User: A glutamate sits amid the leucines of a helical face on CbpM, a chaperone modulatory protein from Maricaulis. How does this 92-residue minibinder meet that face?

Target: MSENLTANEIIDAVAALTAERLTTYIEIGIIMPIQGEAGPLFAPVDCARLQLICELEQSHELADEALEMVMSLVDQLHSARADLQALGAAVDAQPVAVREQVLAAWRARRGG

Starting binder: VEERFERLLREFREELERILREYAGDPEEAERRIREAYREYMRRAFRLAEELLEEAERRGHHHHRERRRIMALYLVALIEGYDEMLDAMSKL

The two are predicted to dock like this:
């Protein structure tokens, strides 16, 4: 929906972000720019990601390797939650008898 | 202490739901407001962490363990909020 941002635009939009830090984040793979005709572009959601990255670095004094590990875990957490939500939606779309069978089986596995 | 961070997250989630309802017909504005809400949530979480560190210091607890615990809770709050923000964005 929103238009993608150039490097200069995203640096201006995110407090504490510098060109040097942005380059480092791209190099270690925690920000993935879109290749545009005139250079890298960033989705508007990347503003929030960069805000989180900058805050983690500043408040916890994380070295680049630790920052990479934290953002990898953040991404894995989101992916796992998204998968769970998709599974829940698929179960919710089933007839009541099927939904109840799945829920009963699920409770048996969790509660023993 | 954990309950205070949990309250901030609940309030943030409620704000995201309000934005999605109010701006259902305007995804670009909803996206912008969701990002601003996350920025404000981050500021509130930071202020809570500062308050907790000051309270611990006043009680004479200058231990690395207590400081690390508070900062870990703050980190978790930022990550949980980020995840909630992404969920809200996915509904646009």
């Amino acid at each position: 929906m929103s238009e993608n941002l150039t490097a200069n635009e995203i640096i201006d939009a995110v407090a504490a972000l510098t060109a040097e830090r942005l380059t480092t984040y791209i190099e270690i793979g925690i920000i993935m720019p879109i290749q545009g005709e005139a250079g890298p572009l960033f989705a508007p959601v990347d503003c929030a990601r960069l805000q989180l990255i900058c805050e983690l670095e500043q408040s916890h004094e994380l070295a680049d390797e630790a920052l990479e590990m934290v953002m990898s875990l953040v991404d894995q957490l989101h992916s796992a939650r998204a998968d769970l939500q998709a599974l829940g939606a698929a179960v919710d779309a089933q007839p009541v008898a099927v939904r109840e069978q799945v829920l009963a089986a699920w409770r048996a596995r969790r509660g023993g | 202490v954990e309950e205070r961070f949990e309250r901030l997250l609940r309030e943030f989630r409620e704000e995201l739901e309000r934005i999605l309802r109010e701006y259902a017909g305007d995804p670009e504005e909803a996206e912008r407001r969701i990002r601003e809400a996350y920025r404000e949530y981050m500021r509130r979480a930071f202020r809570l962490a500062e308050e907790l560190l000051e309270e611990a210091e006043r009680r004479g607890h200058h231990h690395h363990r207590e400081r690390r615990r508070i900062m870990a809770l703050y980190l978790v709050a930022l990550i949980e909020g980020y995840d909630e923000m992404l969920d809200a964005m996915s509904k646009l």

Advisor: Its second and third helices cover the site, with Met42, Tyr74 and Leu78 gathered around that glutamate, the target's Glu55. All structures and outcomes here come from computational prediction, not from an assay.

User: Does Arg35Leu in the binder compromise recognition of the target?

Advisor: No, predicted recognition improves greatly. Arg35, on the second helix, only grazes the target's Pro44 and Cys47, whereas leucine settles against Pro44 and Val45, a nonpolar patch that probably suits it better. Binder Met89 also reaches Val45, although Met85 leaves target Ala48 and Asp87 loses its salt bridge to target Arg81. This variant becomes the current lead.

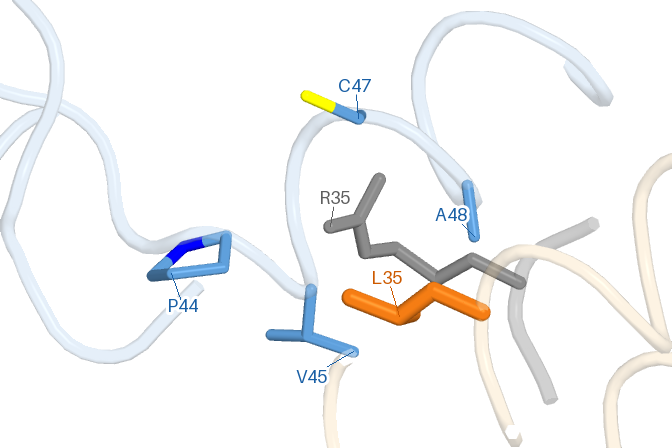
Arg35Leu, with the old side chain gray, the new one orange, and target Pro44, Val45, Cys47 and Ala48 blue. Only one of the repeated predictions is pictured each time, with dashes for its possible hydrogen bonds; the text counts only contacts that most of the models share.

User: Evaluate Met89Gln: better binder, worse binder, or equivalent?

Advisor: A worse binder, by prediction. Met89, near the end of the third helix, rests on target Val45. Glutamine makes no lasting contact, plausibly because its amide is a poor partner for valine.

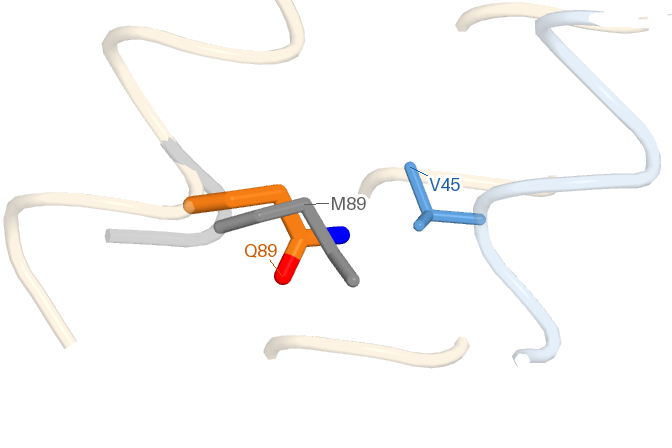
Met89Gln beside target Val45.

User: Can you tell me whether Tyr74Lys improves or worsens binding?

Advisor: Neither; it looks neutral in the model. This third-helix tyrosine lies against target Glu55 and hydrogen-bonds to it. Lysine forms a salt bridge there and a hydrogen bond to target Ser59, which may offset the packing that its neighbours lose at target His60 and Leu52. The current lead keeps tyrosine.

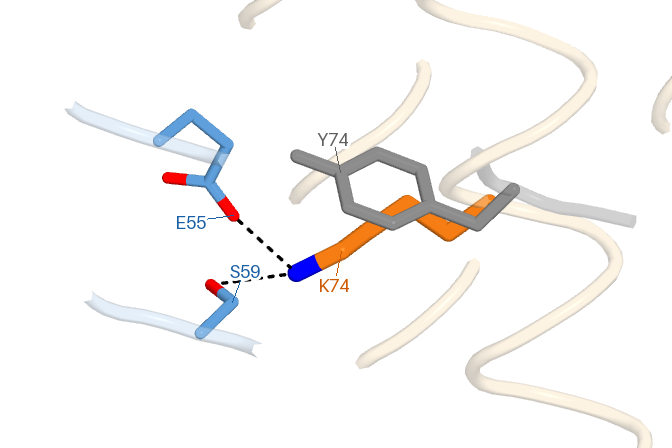
Tyr74Lys with target Glu55 and Ser59.

User: Is the effect of Glu31Lys on affinity positive, negative, or null?

Advisor: Negative, as computed. Glu31, on the second helix, leans on target Pro44, while lysine finds no stable partner. The contact between binder Met89 and target Val45 also disappears, suggesting that this end of the interface loosens.

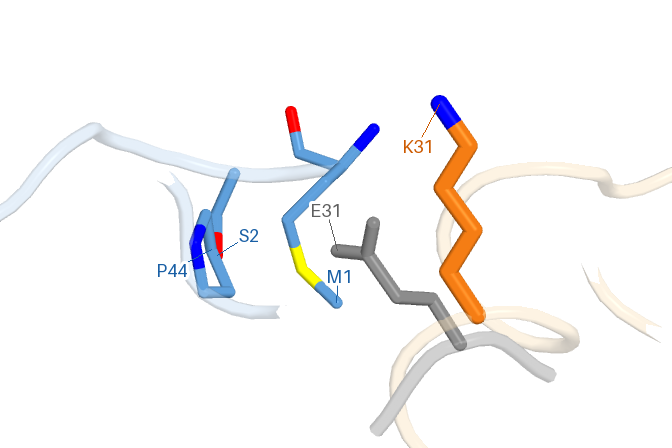
Glu31Lys near target Met1, Ser2 and Pro44.

User: Suppose Tyr82Trp is introduced. What happens to binding?

Advisor: It is predicted to weaken sharply. Tyr82, on the third helix, nestles among target Arg49, Leu52 and Val74 and hydrogen-bonds to Arg49. Tryptophan touches Ala48, Arg49 and Leu52 but loses that bond and Val74. Binder Tyr38 and Met89 lose contacts too, so the larger ring may disturb the surrounding fit.

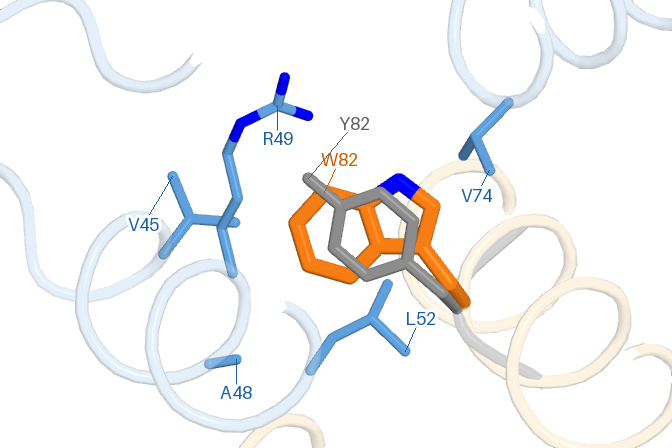
Tyr82Trp among target Ala48, Arg49, Leu52 and Val74.

User: With Leu35Lys, would the binder hold the target more firmly?

Advisor: No, far less firmly, according to the prediction. Leucine covers target Pro44 and Val45, but the lysine variant cannot be placed reliably, so its contacts are unknown. Together with the original arginine, it suggests that long, positive side chains suit this patch poorly.

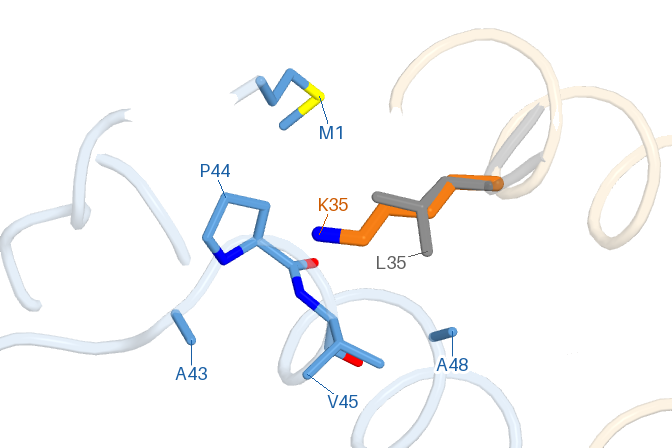
Leu35Lys laid onto the current lead's pose, near target Pro44, Val45 and Ala48.

User: Does Glu31Leu compromise recognition?

Advisor: Yes, modelled recognition is compromised. Leucine fails to keep glutamate's contact with target Pro44, and binder Met85 shifts from target Val45 to Ala48. Being nonpolar is apparently not enough to engage the proline from this position.

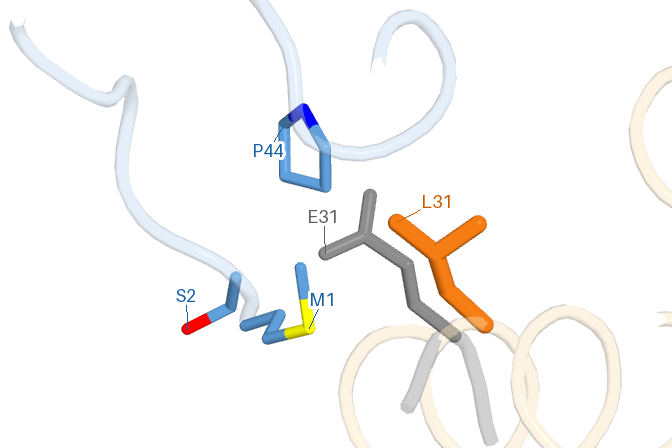
Glu31Leu near target Met1, Ser2 and Pro44.

User: Evaluate Leu78Asp: better, worse, or equivalent?

Advisor: A far worse predicted binder. Leu78, on the binder's third helix, sits against target Leu52 and Glu55. With aspartate, no dependable arrangement emerges. Burying a negative charge between a leucine and another acid is a likely cause.

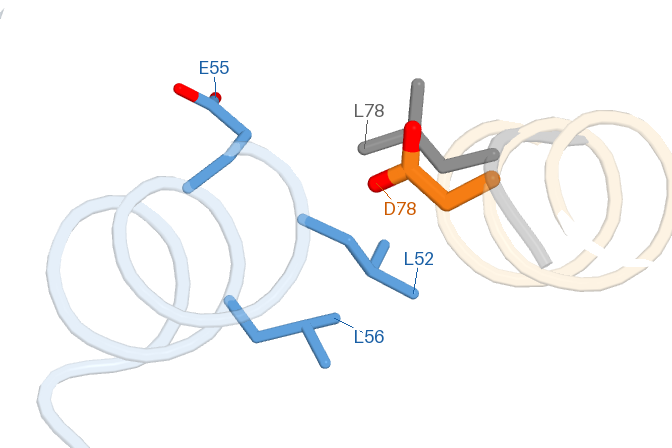
Leu78Asp laid onto the current lead's pose, with target Leu52, Glu55 and Leu56.

User: Does Tyr74Val improve or worsen binding?

Advisor: It worsens predicted binding. Valine loses tyrosine's hydrogen bond and packing with target Glu55. Binder Leu78 also leaves that glutamate, though Phe46 gains contact with it. Since lysine is tolerated, this position seems to need reach and a polar tip.

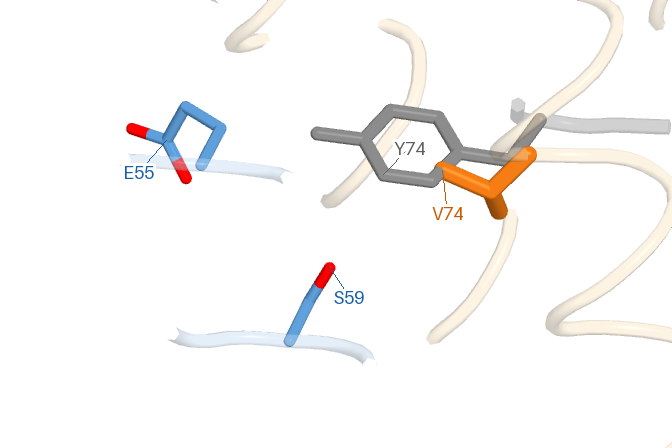
Tyr74Val with target Glu55 and Ser59.

User: Is the effect of Tyr82Gln positive, negative, or null?

Advisor: Strongly negative in the model, which leaves the binder's placement uncertain. Glutamine can hydrogen-bond, but presumably cannot fill the ring's space among target Arg49, Leu52 and Val74. Given the tryptophan trial, both tyrosine's shape and its hydroxyl may matter.

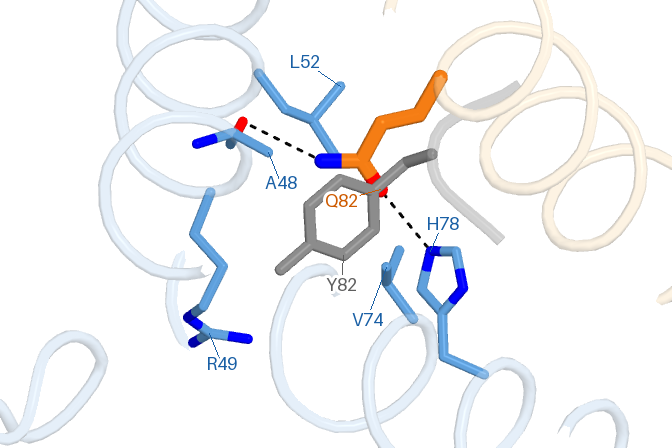
Tyr82Gln among target Ala48, Arg49, Leu52 and Val74.

User: Suppose the binder carries Asp83Lys. What happens?

Advisor: Binding is expected to weaken greatly. Asp83, on the third helix, hydrogen-bonds to target His78 and forms a salt bridge with target Arg81. Lysine loses both and brings a positive charge against the arginine, probably repelling it. Packing on target Leu52 and Leu56 also suffers.

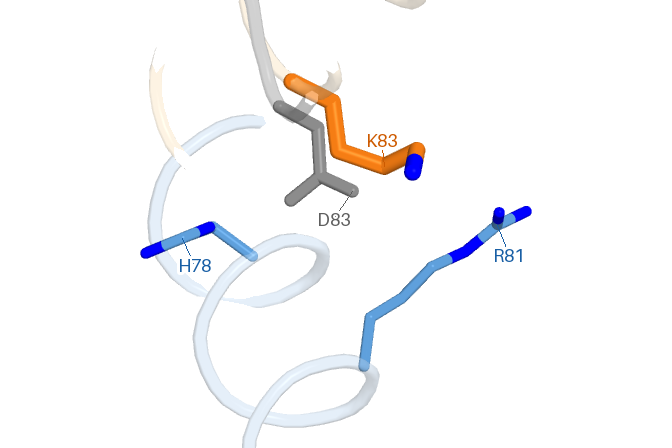
Asp83Lys facing target His78 and Arg81.

User: Would Arg32Met give a firmer hold?

Advisor: No, the predicted hold is about as firm as before. Arg32, on the second helix, merely brushes target Met1, and methionine has no persistent contact, so little seems to be at stake. Arginine stays.

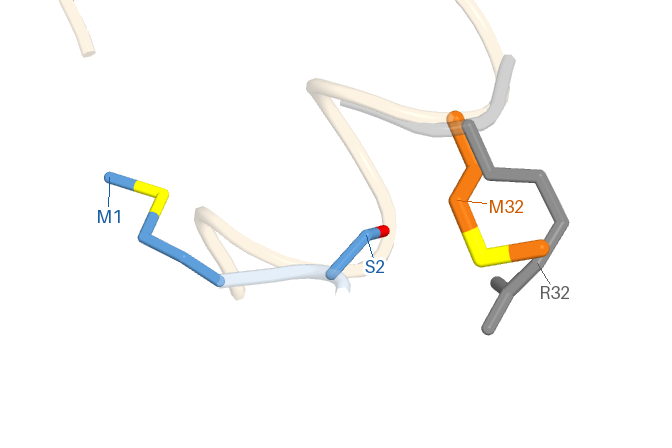
Arg32Met near target Met1 and Ser2.

User: Does Arg39Thr compromise recognition?

Advisor: No, computed recognition improves. Arg39, on the second helix, hardly meets target Gln51, whereas threonine hydrogen-bonds to it. The short side chain probably holds its hydroxyl at a suitable distance from the amide. Arg35Leu + Arg39Thr is now the current lead.

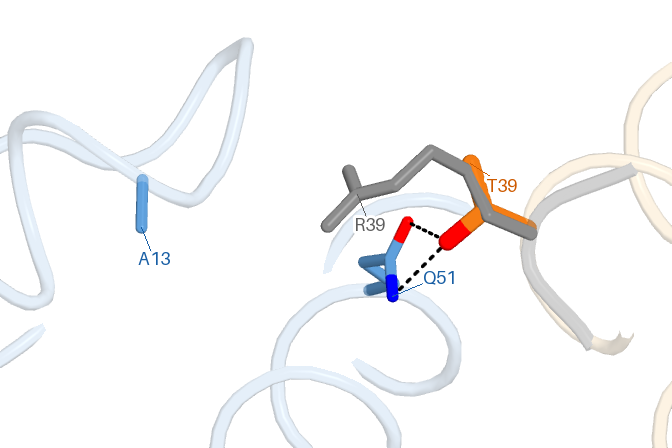
Arg39Thr with target Ala13 and Gln51.

User: Evaluate Leu75Tyr: better binder, worse binder, or equivalent?

Advisor: A much worse binder, as modelled. Leu75, on the third helix, touches target Leu56 and His60. Tyrosine keeps both and adds packing and a hydrogen bond with target Ser59, while binder Met71 loses His60. These contacts hardly explain so large a drop, though the rigid ring may crowd the site.

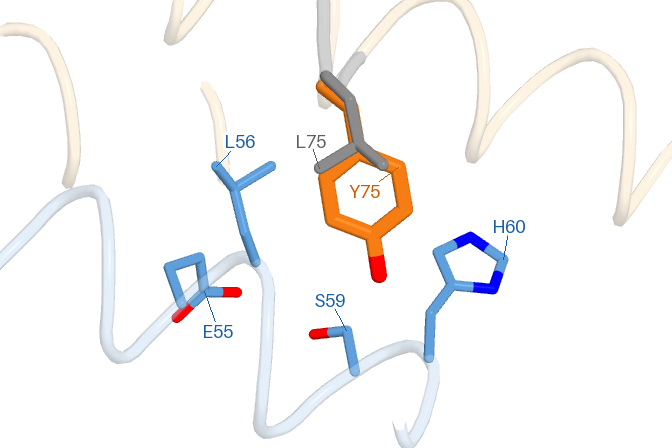
Leu75Tyr with target Leu56, Ser59 and His60.

User: Can you tell me whether Leu75Met improves or worsens binding?

Advisor: Neither; the prediction is neutral. Methionine preserves the contacts with target Leu56 and His60, and binder Met71 gains contacts with Ser59 and His60 on the target. A flexible nonpolar chain apparently fits as well as leucine, which the current lead retains.

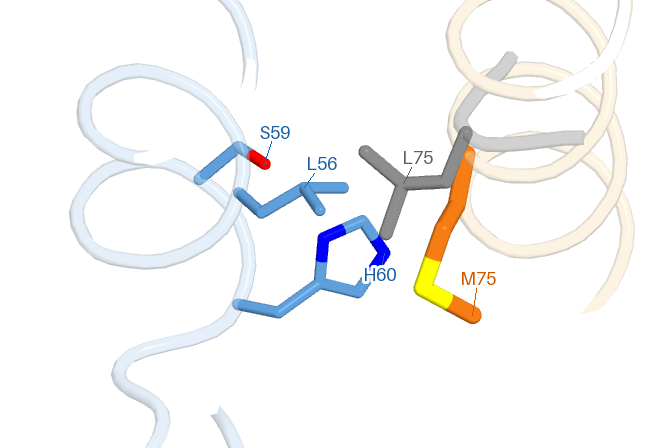
Leu75Met with target Leu56, Ser59 and His60.

User: Is the effect of Asp87Thr on affinity positive, negative, or null?

Advisor: Null, by prediction. In the current lead, this third-helix aspartate only skims target His78 and Gln85, and threonine does the same. The substitution is not carried forward.

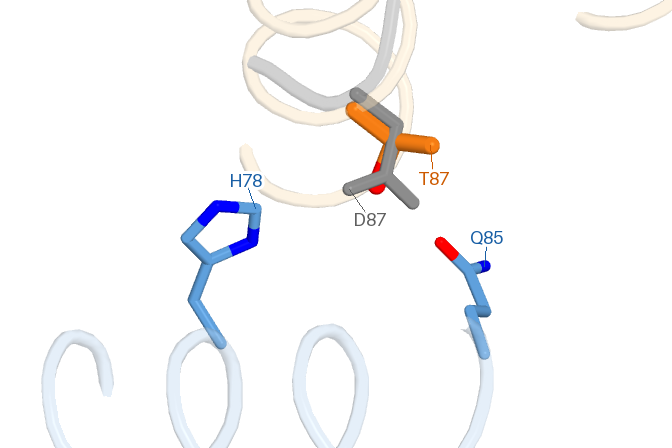
Asp87Thr near target His78 and Gln85.

User: Suppose Glu31Ile is introduced. What happens to binding?

Advisor: It is predicted to weaken severely. In the current lead, Glu31 touches target Pro44 and hydrogen-bonds to both the backbone and side chain of target Ser2. The isoleucine variant has no trustworthy placement. Like lysine and leucine, isoleucine lacks a side-chain hydrogen-bond acceptor, which may be their shared weakness.

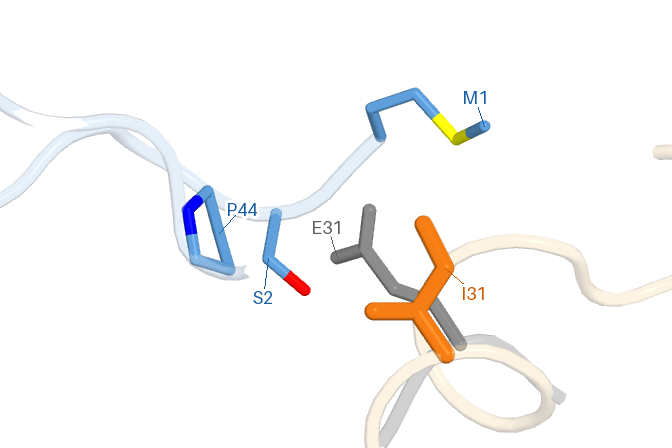
Glu31Ile laid onto the current lead's pose, near target Met1, Ser2 and Pro44.

User: With Phe46Arg, would the binder hold on more firmly?

Advisor: Yes, more firmly in the model. Phe46, on the second helix, scarcely reaches target Glu55, while arginine forms a salt bridge with it. Elsewhere, the binder gains contacts with target Gln51, Ser59 and His60 and loses some with Leu52 and Leu56. The charge pairing probably drives the gain, and the substitution joins the current lead.

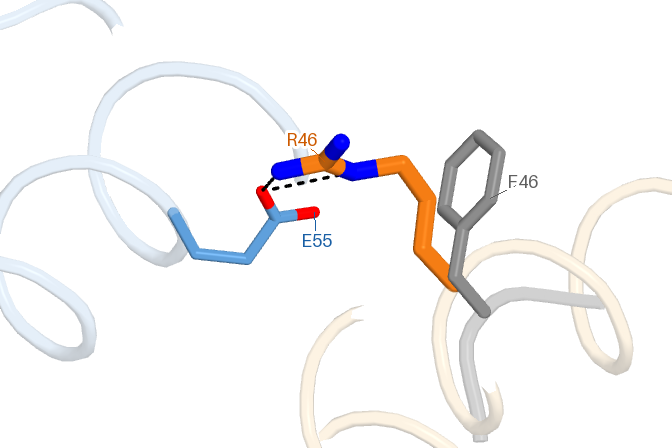
Phe46Arg beside target Glu55.

User: Does Arg46Lys compromise recognition?

Advisor: No, predicted recognition is essentially unaffected. Lysine keeps the salt bridge to target Glu55 and also lies against it, suggesting that positive charge matters more than arginine's particular shape. The current lead keeps Arg46.

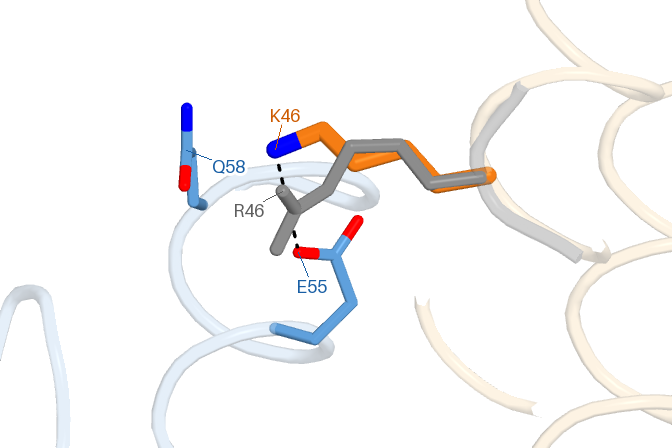
Arg46Lys with target Glu55 and Gln58.

User: Which design is best overall?

Advisor: The one carrying Arg35Leu + Arg39Thr + Phe46Arg. It is predicted to bind far better than the starting design, with a confidently modelled interface.

Final binder: VEERFERLLREFREELERILREYAGDPEEAERRILEAYTEYMRRARRLAEELLEEAERRGHHHHRERRRIMALYLVALIEGYDEMLDAMSKL

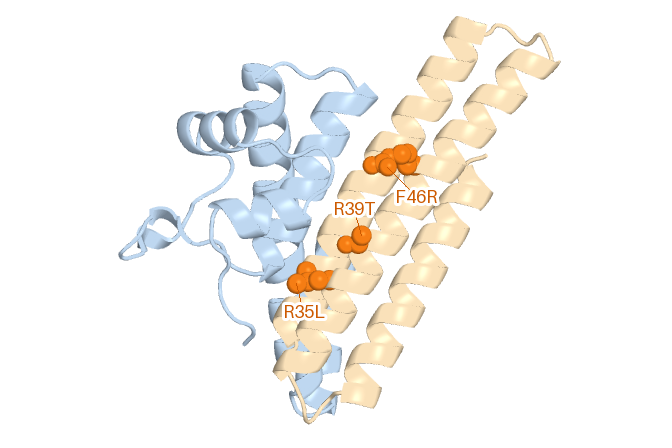
The final complex, with the target pale blue, the binder pale orange, and side chains that differ from the start as orange spheres.

User: What does this target want from a binder?

Advisor: On the binder's second helix, the predictions favor glutamate at 31 for target Ser2 and Pro44, leucine at 35 for target Pro44 and Val45, threonine at 39 for target Gln51, and a positive charge at 46 for target Glu55.

On the third helix, they favor a long hydrogen-bond donor at 74, also for Glu55, and leucine or methionine at 75, near target His60. They also favor leucine at 78 against Glu55, tyrosine at 82 among target Arg49, Leu52 and Val74, aspartate at 83 for target His78 and Arg81, and methionine at 89 for target Val45. Binder positions 32 and 87 tolerate the substitutions tried.

The predictions argue against positive charge at binder positions 31, 35 and 83, nonpolar replacements at 31, a short side chain at 74, a bulky ring at 75, an acid at 78, tryptophan or glutamine at 82, and a polar amide at 89.